The target was a PE domain-containing protein from Auraticoccus.

Target sequence: MTDPSNITVDPGAIRDFARFLDAQGRRLERIRARMSESERRRPDFGAHPSAAAAERQHARAVSSAVEASTRLAVRHEELVAGTEELAKQYADLSELNRAASDEITAVMEQGAERA

Starting binder sequence: MSEEEKKELEKLIKFFASFSEEHPLAKKGIFIDEIKEIAEIIKDVATVIFKLFISKKKKGEGSEKILRAAEKAIEVLEDLIKELEKEIEKEES

Predicted complex (target, then binder):
Amino acid sequence: MTDPSNITVDPGAIRDFARFLDAQGRRLERIRARMSESERRRPDFGAHPSAAAAERQHARAVSSAVEASTRLAVRHEELVAGTEELAKQYADLSELNRAASDEITAVMEQGAERA
Amino acid sequence: MSEEEKKELEKLIKFFASFSEEHPLAKKGIFIDEIKEIAEIIKDVATVIFKLFISKKKKGEGSEKILRAAEKAIEVLEDLIKELEKEIEKEES
């Protein structure tokens, strides 16, 4: 069982997470590109009179899905940026925690003020 | 792991399972593979967020900023999923 006093947050782990998110963003972009390419290639629905209506419905569904995947990719980039900002803020906290380690020792010598 | 954290994880897992297997576009055969790949990406991200941040929620005001950032990241993922669902609803109308 891990001692609770050893619970710390590693700034490197947050940066590794940001890199992981960036890699997932590249996966997402490849998917979006494949969907966008499929949008430019239309299936042959034949010459039957109802084929034009089916083709229009298919094209609308494909276009809507491509637009949604594009918005997803953009919002994922916002997630990456937010995580990178968090990593910076956490690095600042890690520096404060190191400095505050000496202060925590001083507070403990003053008694139970932190109880 | 606390019961509250366990409940949050279970809700997230159920959401991803429901999203990937019963998605209306998947039922129509449009972009089935792409929808599954997107669901896997979202699942991978949510899993790492949970492992990295939820287990650190225990105590301490020092962890609050991390938990808020994790909650914000989850909110963005939920918003992205909701946007995709709205586009699918428009196609079914």
């Amino acid at each position: 069982m891990t001692d609770p006093s050893n619970i710390t947050v590693d700034p490197g782990a947050i940066r590794d997470f940001a890199r992981f998110l960036d890699a997932q963003g590249r996966r997402l972009e490849r998917i979006r590109a494949r969907m966008s390419e499929s949008e430019r290639r239309r299936p042959d629905f034949g010459a039957h009179p109802s084929a034009a209506a089916a083709e229009r419905q298919h094209a609308r569904a494909v276009s809507s899905a491509v637009e949604a995947s594009t918005r997803l990719a953009v919002r994922h980039e916002e997630l990456v940026a937010g995580t990178e900002e968090l990593a910076k803020q956490y690095a600042d906290l890690s520096e404060l925690n190191r400095a505050a380690s000496d202060e925590i020792t001083a507070v403990m010598e003053q008694g139970a003020e932190r109880a | 792991m606390s019961e509250e954290e366990k409940k949050e994880l279970e809700k997230l897992i159920k959401f991803f399972a429901s999203f990937s297997e019963e998605h209306p576009l998947a039922k129509k055969g449009i972009f089935i593979d792409e929808i599954k790949e997107i669901a896997e990406i979202i699942k991978d991200v949510a899993t790492v967020i949970f492992k990295l941040f939820i287990s650190k929620k225990k105590k301490g005001e020092g962890s609050e900023k991390i938990l808020r950032a994790a909650e914000k990241a989850i909110e963005v993922l939920e918003d992205l999923i909701k946007e995709l669902e709205k586009e699918i609803e428009k196609e079914e109308s």

All structures and binding outcomes here are predictions drawn from a modeled interface, not measurements.

The first variant carried the binder replacements Phe31→Ile, Phe53→Tyr and Glu83→Ile, and its predicted affinity was lower than the starting binder's. Phe31, in a loop, had nestled among the target's Met35, Ser38, Val62, Ala65 and Val66, while Glu83, in helix 4, had formed a salt bridge with target Arg71. Phe53 had no regular partner. The variant could not be placed reliably, possibly because both the ring and the charge were gone.

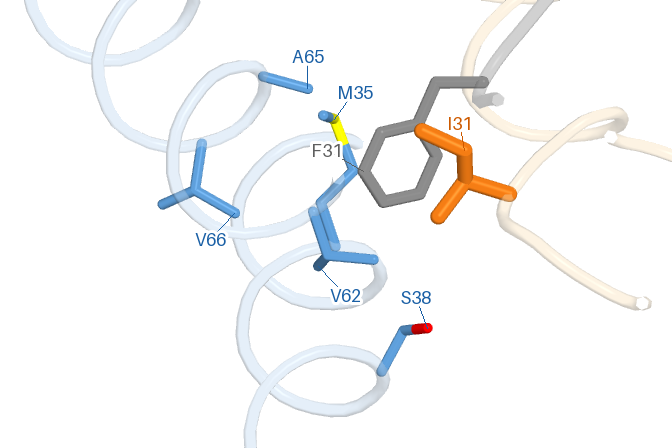
Phe31→Ile (old side chain gray, new orange) beside target Met35, Ser38, Val62, Ala65 and Val66 (blue). Each close-up shows one of several predicted models, with close polar atoms joined by dashes; the text counts only contacts that most of the models share.

Phe53→Ser, Asp79→Ala and Leu80→Gln decreased predicted affinity relative to the parent sequence, the best design so far and still the starting one. Of these positions, only Leu80 had made steady contact, against target Leu72. No clear binding mode emerged, but polar glutamine would plausibly be a poor match for that leucine.

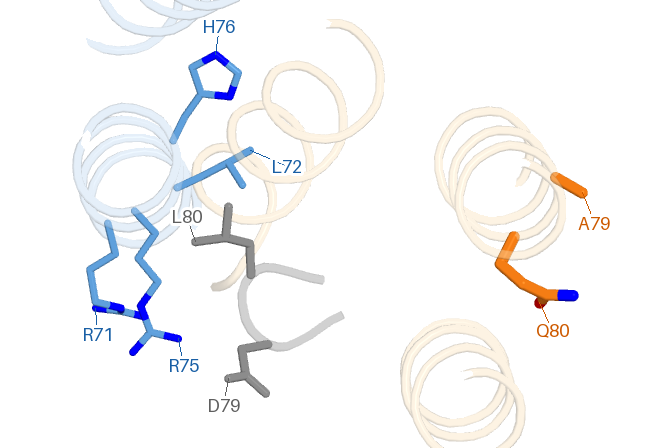
Leu80→Gln and Asp79→Ala, overlaid on the earlier pose, with target Arg71, Leu72, Arg75 and His76.

Together, Phe31→Pro, Ala46→Gly and Leu80→Met were predicted to be harmful. The resulting complex was uncertain. Proline probably could not fill the space the aromatic ring had occupied, and glycine may have loosened helix 3, although Ala46 had no stable target contact.

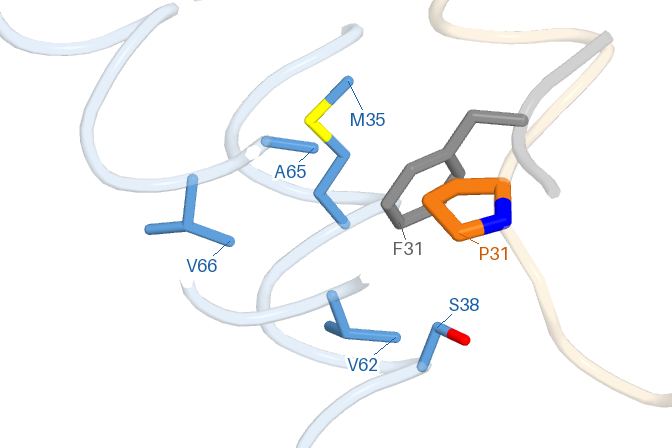
Phe31→Pro with target Met35, Ser38, Val62, Ala65 and Val66.

Ile41→Val, Leu52→Lys and Ala73→Met left predicted affinity about the same. In a shifted pose, Val41 kept isoleucine's contacts with target Arg27 and Leu28. Lys52 gave up a faint contact with target Phe17, while Met73 reached target Arg75 and His76, where alanine had only grazed Leu79. Gains and losses may have canceled, and the replacements were not kept.

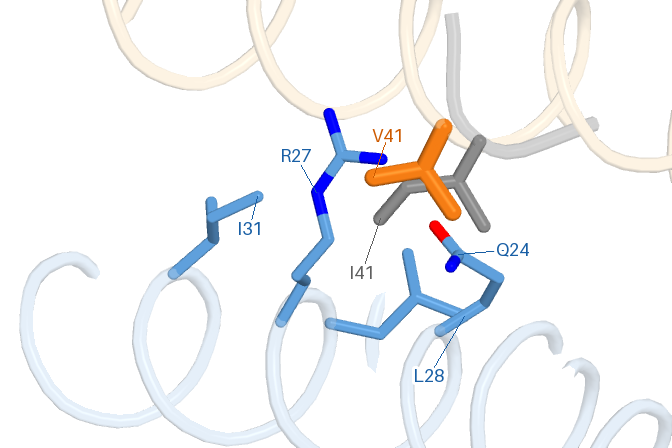
Ile41→Val with target Gln24, Arg27, Leu28 and Ile31.

The variant with Phe31→Gln, Leu52→Gly and Glu83→Gln was expected to be a weaker binder. Its placement was unresolved. Likely costs included a polar amide facing the largely hydrophobic patch around target Met35 and the loss of the charge that had paired with target Arg71.

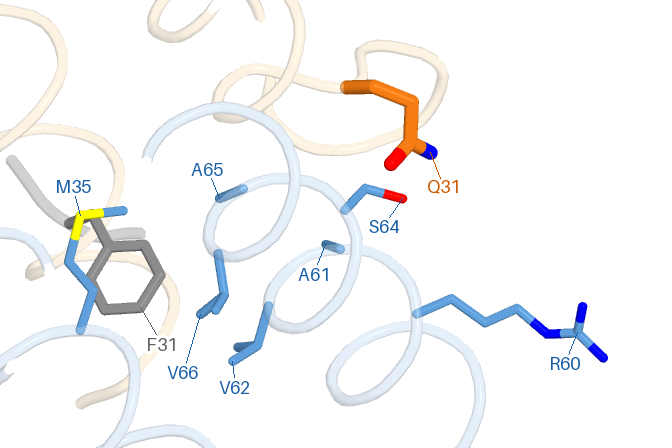
Phe31→Gln, overlaid on the earlier pose, with target residues including Met35, Val62, Ala65 and Val66.

Predicted affinity decreased with Glu34→Phe, Lys56→Gln and Leu80→His. Glu34, in helix 3, had lain against target Ile31 and Met35 and paired with Arg34, whereas Lys56 had no steady partner. The new contacts could not be established, but phenylalanine cannot form that salt bridge, and histidine may have suited target Leu72 less well than leucine did.

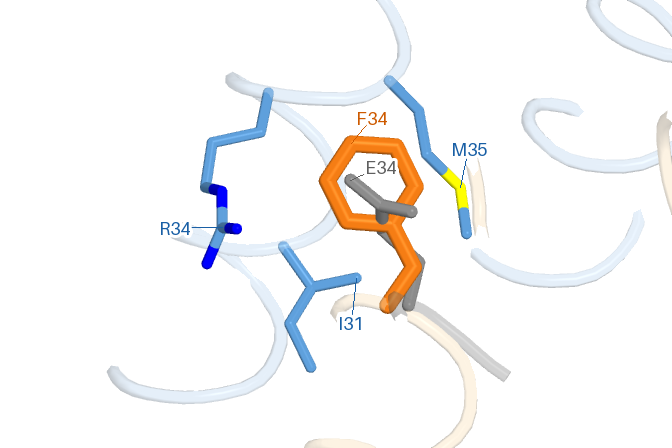
Glu34→Phe with target Ile31, Arg34 and Met35.

Combining Phe31→Pro, Lys51→Asn and Glu91→Val gave lower predicted affinity. Glu91, near the end of helix 4, had rested on target Ala61, and Lys51 had made no lasting contact. With no dependable model of the complex, losing the Phe31 ring remained a plausible but unproven cause.

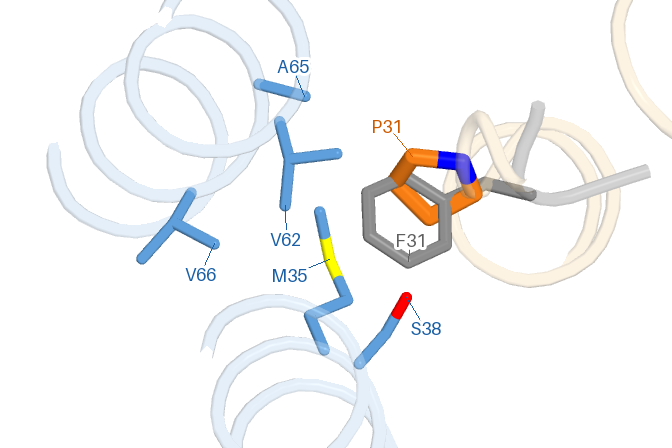
Phe31→Pro beside target Met35, Ser38, Val62, Ala65 and Val66.

Phe31→Pro, Val48→Gly and Glu91→Val were likewise predicted to be harmful as a set. Val48 had sat against the target's Phe17 and Phe20 rings, which glycine has no side chain to cover. Removing nonpolar packing at two separate sites may explain why no convincing arrangement was found.

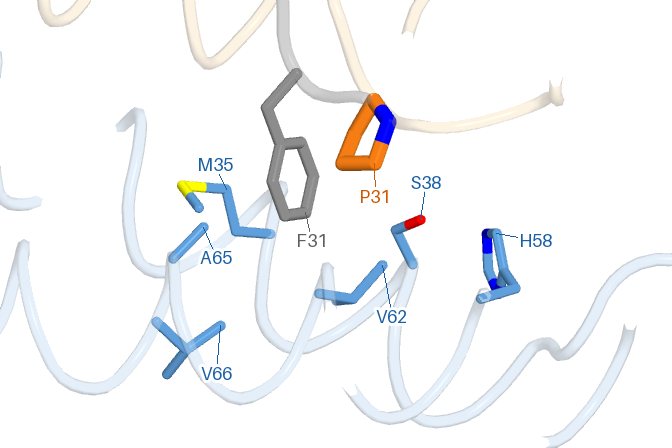
Phe31→Pro with target Met35, Ser38, His58, Val62, Ala65 and Val66.

With Val45→Ile, Ala69→Ile and Ala73→Leu, predicted affinity increased. The binder shifted, and Ile45 in helix 3 met target Leu21 and Gln24, where valine had met Phe20 and Gln24. In helix 4, Ile69 newly brushed target Gly82, and Leu73 kept alanine's light contact with target Leu79. The larger nonpolar side chains may have improved the fit, though these modest contacts did not single one out. This variant became the parent sequence.

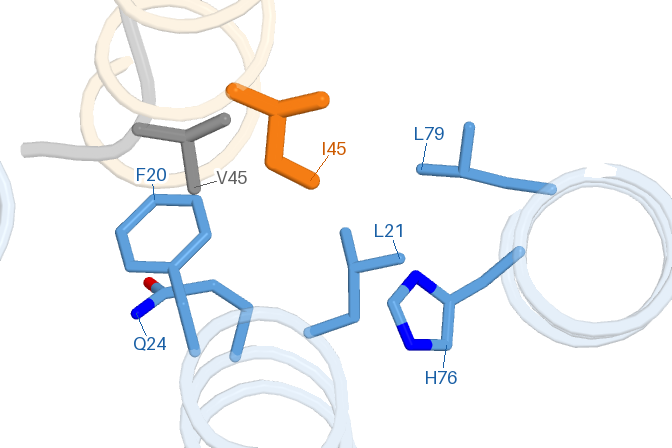
Val45→Ile with target Phe20, Leu21, Gln24, His76 and Leu79.

Glu83→Asp and Glu91→Ser were predicted to be harmless, with no clear gain. Glu83 by then only skimmed target Arg71, as did the shorter aspartate, and Ser91 shed marginal contacts with target Gln57 and Ala61, so little seemed at stake. Elsewhere, binder Ile30 gained contact with target His58, and binder Ile45 with target Phe20. The parent sequence stayed as it was.

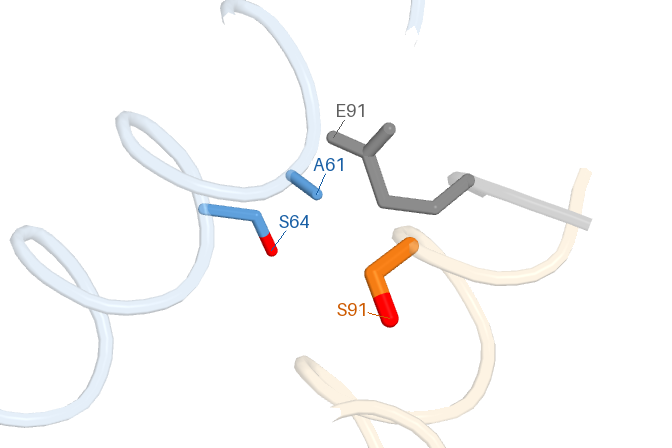
Glu91→Ser, with the old binder overlaid on the new pose, near target Ala61 and Ser64.

Predicted affinity was lower after Ile41→Gly and Asp44→Gln. Both positions in helix 3 had engaged target Arg27: Ile41 by lying against it and neighboring Leu28, and Asp44 through a salt bridge. The variant had no well-defined pose, perhaps because packing and charge pairing were removed together.

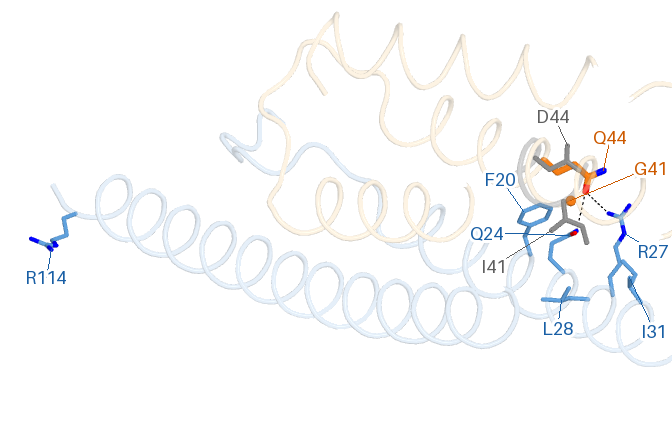
Asp44→Gln and Ile41→Gly with target residues including Gln24, Arg27, Leu28 and Ile31.

The variant with Phe31→Leu, Ile41→Asp and Glu91→Gln was expected to be a much weaker binder. Its contacts were uncertain. In the parent sequence's pose, aspartate would bring a charge against nonpolar target Leu28, which is costly to shield from water even with Arg27 nearby. A smaller side chain at binder position 31 may have added to the damage.

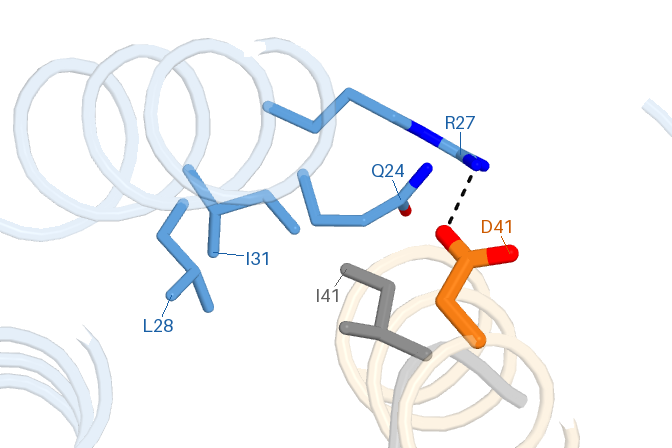
Ile41→Asp with target Gln24, Arg27, Leu28 and Ile31.

Glu34→Ile, Val48→Lys and Glu91→Ile decreased predicted affinity. No trustworthy pose was obtained, but the chemistry suggested two problems: Ile34 could not form the salt bridge with target Arg34, and Lys48 put a charge where valine had covered target Phe17 and Phe20.

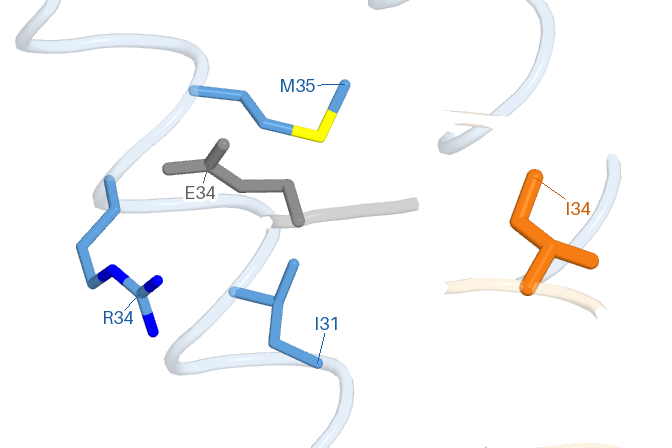
Glu34→Ile, overlaid on the earlier pose, with target Ile31, Arg34 and Met35.

With Ile41→Met, Lys56→Ile and Leu80→Met, predicted affinity was much higher. Met41 kept contact with target Leu28 and traded Arg27 for Gln24. Ile56 found target Val9 and Leu86, where lysine had held nothing steadily. Leu80 had by then only grazed target Ala68, whereas Met80 settled among target Leu72, Arg75, His76 and Leu79. The pose also moved: binder Glu40 formed a salt bridge with target Arg27, and binder Ser55 and Ile66 met target Val9 and Tyr90, respectively.

Flexible methionines and a new hydrophobic contact probably broadened the packing. No single replacement could be credited, and Leu80→Met had earlier appeared in an unfavorable combination. All three were carried into the new parent sequence.

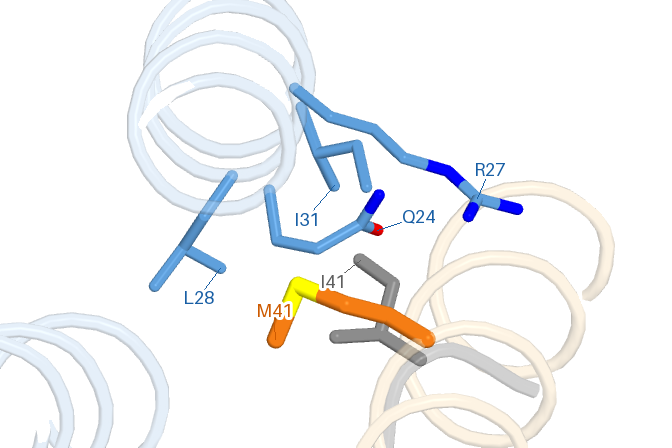
Ile41→Met with target Gln24, Arg27, Leu28 and Ile31.

Glu61→Ala and Glu91→Val were together predicted to be harmful. Neither loop position 61 nor helical position 91 touched the target consistently, before or after. Binder Ser55 lost its contact with target Val9, but contacts at the replaced positions did not explain the result.

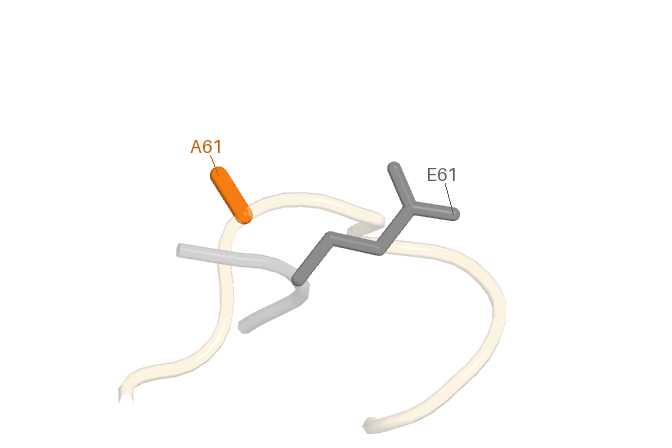
Glu61→Ala, with no target residue close enough to be drawn.

Ile49→Leu and Val76→Ile increased predicted affinity. Their partners were unchanged: target Phe17 for position 49, and target Arg75, Glu78 and Leu79 for position 76. Different branching at one site or an extra carbon at the other may have fitted the same surfaces more closely. Both replacements were kept.

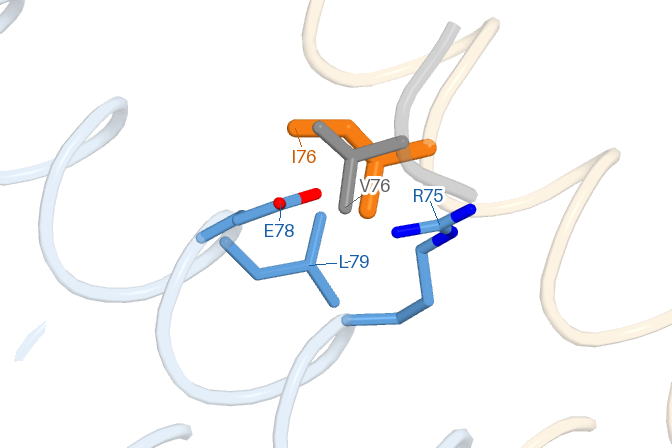
Val76→Ile with target Arg75, Glu78 and Leu79.

That variant was the best overall, with a predicted affinity far higher than the starting binder's and a confidently modeled interface. It carried Ile41→Met, Val45→Ile, Ile49→Leu, Lys56→Ile, Ala69→Ile, Ala73→Leu, Val76→Ile and Leu80→Met.

Final binder sequence: MSEEEKKELEKLIKFFASFSEEHPLAKKGIFIDEIKEIAEMIKDIATVLFKLFISIKKKGEGSEKILRIAEKLIEILEDMIKELEKEIEKEES

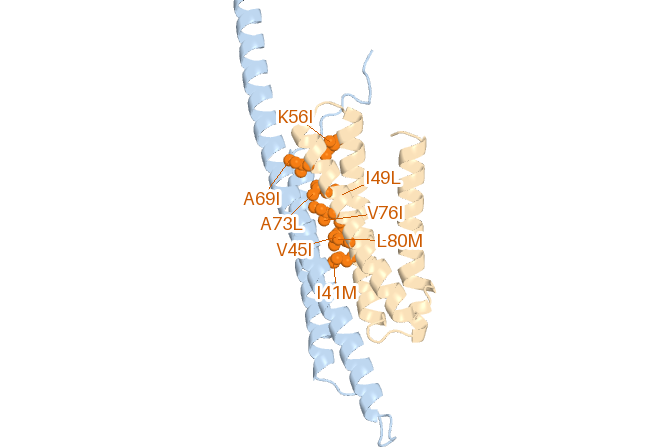
The final complex, with the target pale blue, the binder pale orange and side chains that differ from the start as orange spheres.

Overall, the predictions favored a long hydrophobic binder face built from a loop and two helices. In the loop, aromatic Phe31 covered the patch around target Met35 and Val62. In helix 3, nonpolar Ile38, Met41, Ile45, Val48, Leu49 and Ile56 followed the target from Ile31 past Leu28, Leu21 and Phe17 to Val9. In helix 4, bulky Ile66, Ile69, Leu73, Ile76 and Met80 lined the target from Tyr90 back to Leu72. Complementary charges flanked this face, with binder Glu34 and Glu37 pairing with target Arg34, and binder Asp44, Lys65, Asp79 and Glu83 with target Arg27, Glu85, Arg75 and Arg71, respectively.

The predictions disfavored variants that replaced Phe31, put glycine or a charge at binder position 41 or 48, made position 80 polar, or removed the acid at position 34 or 44, although each of these changes was seen only alongside others.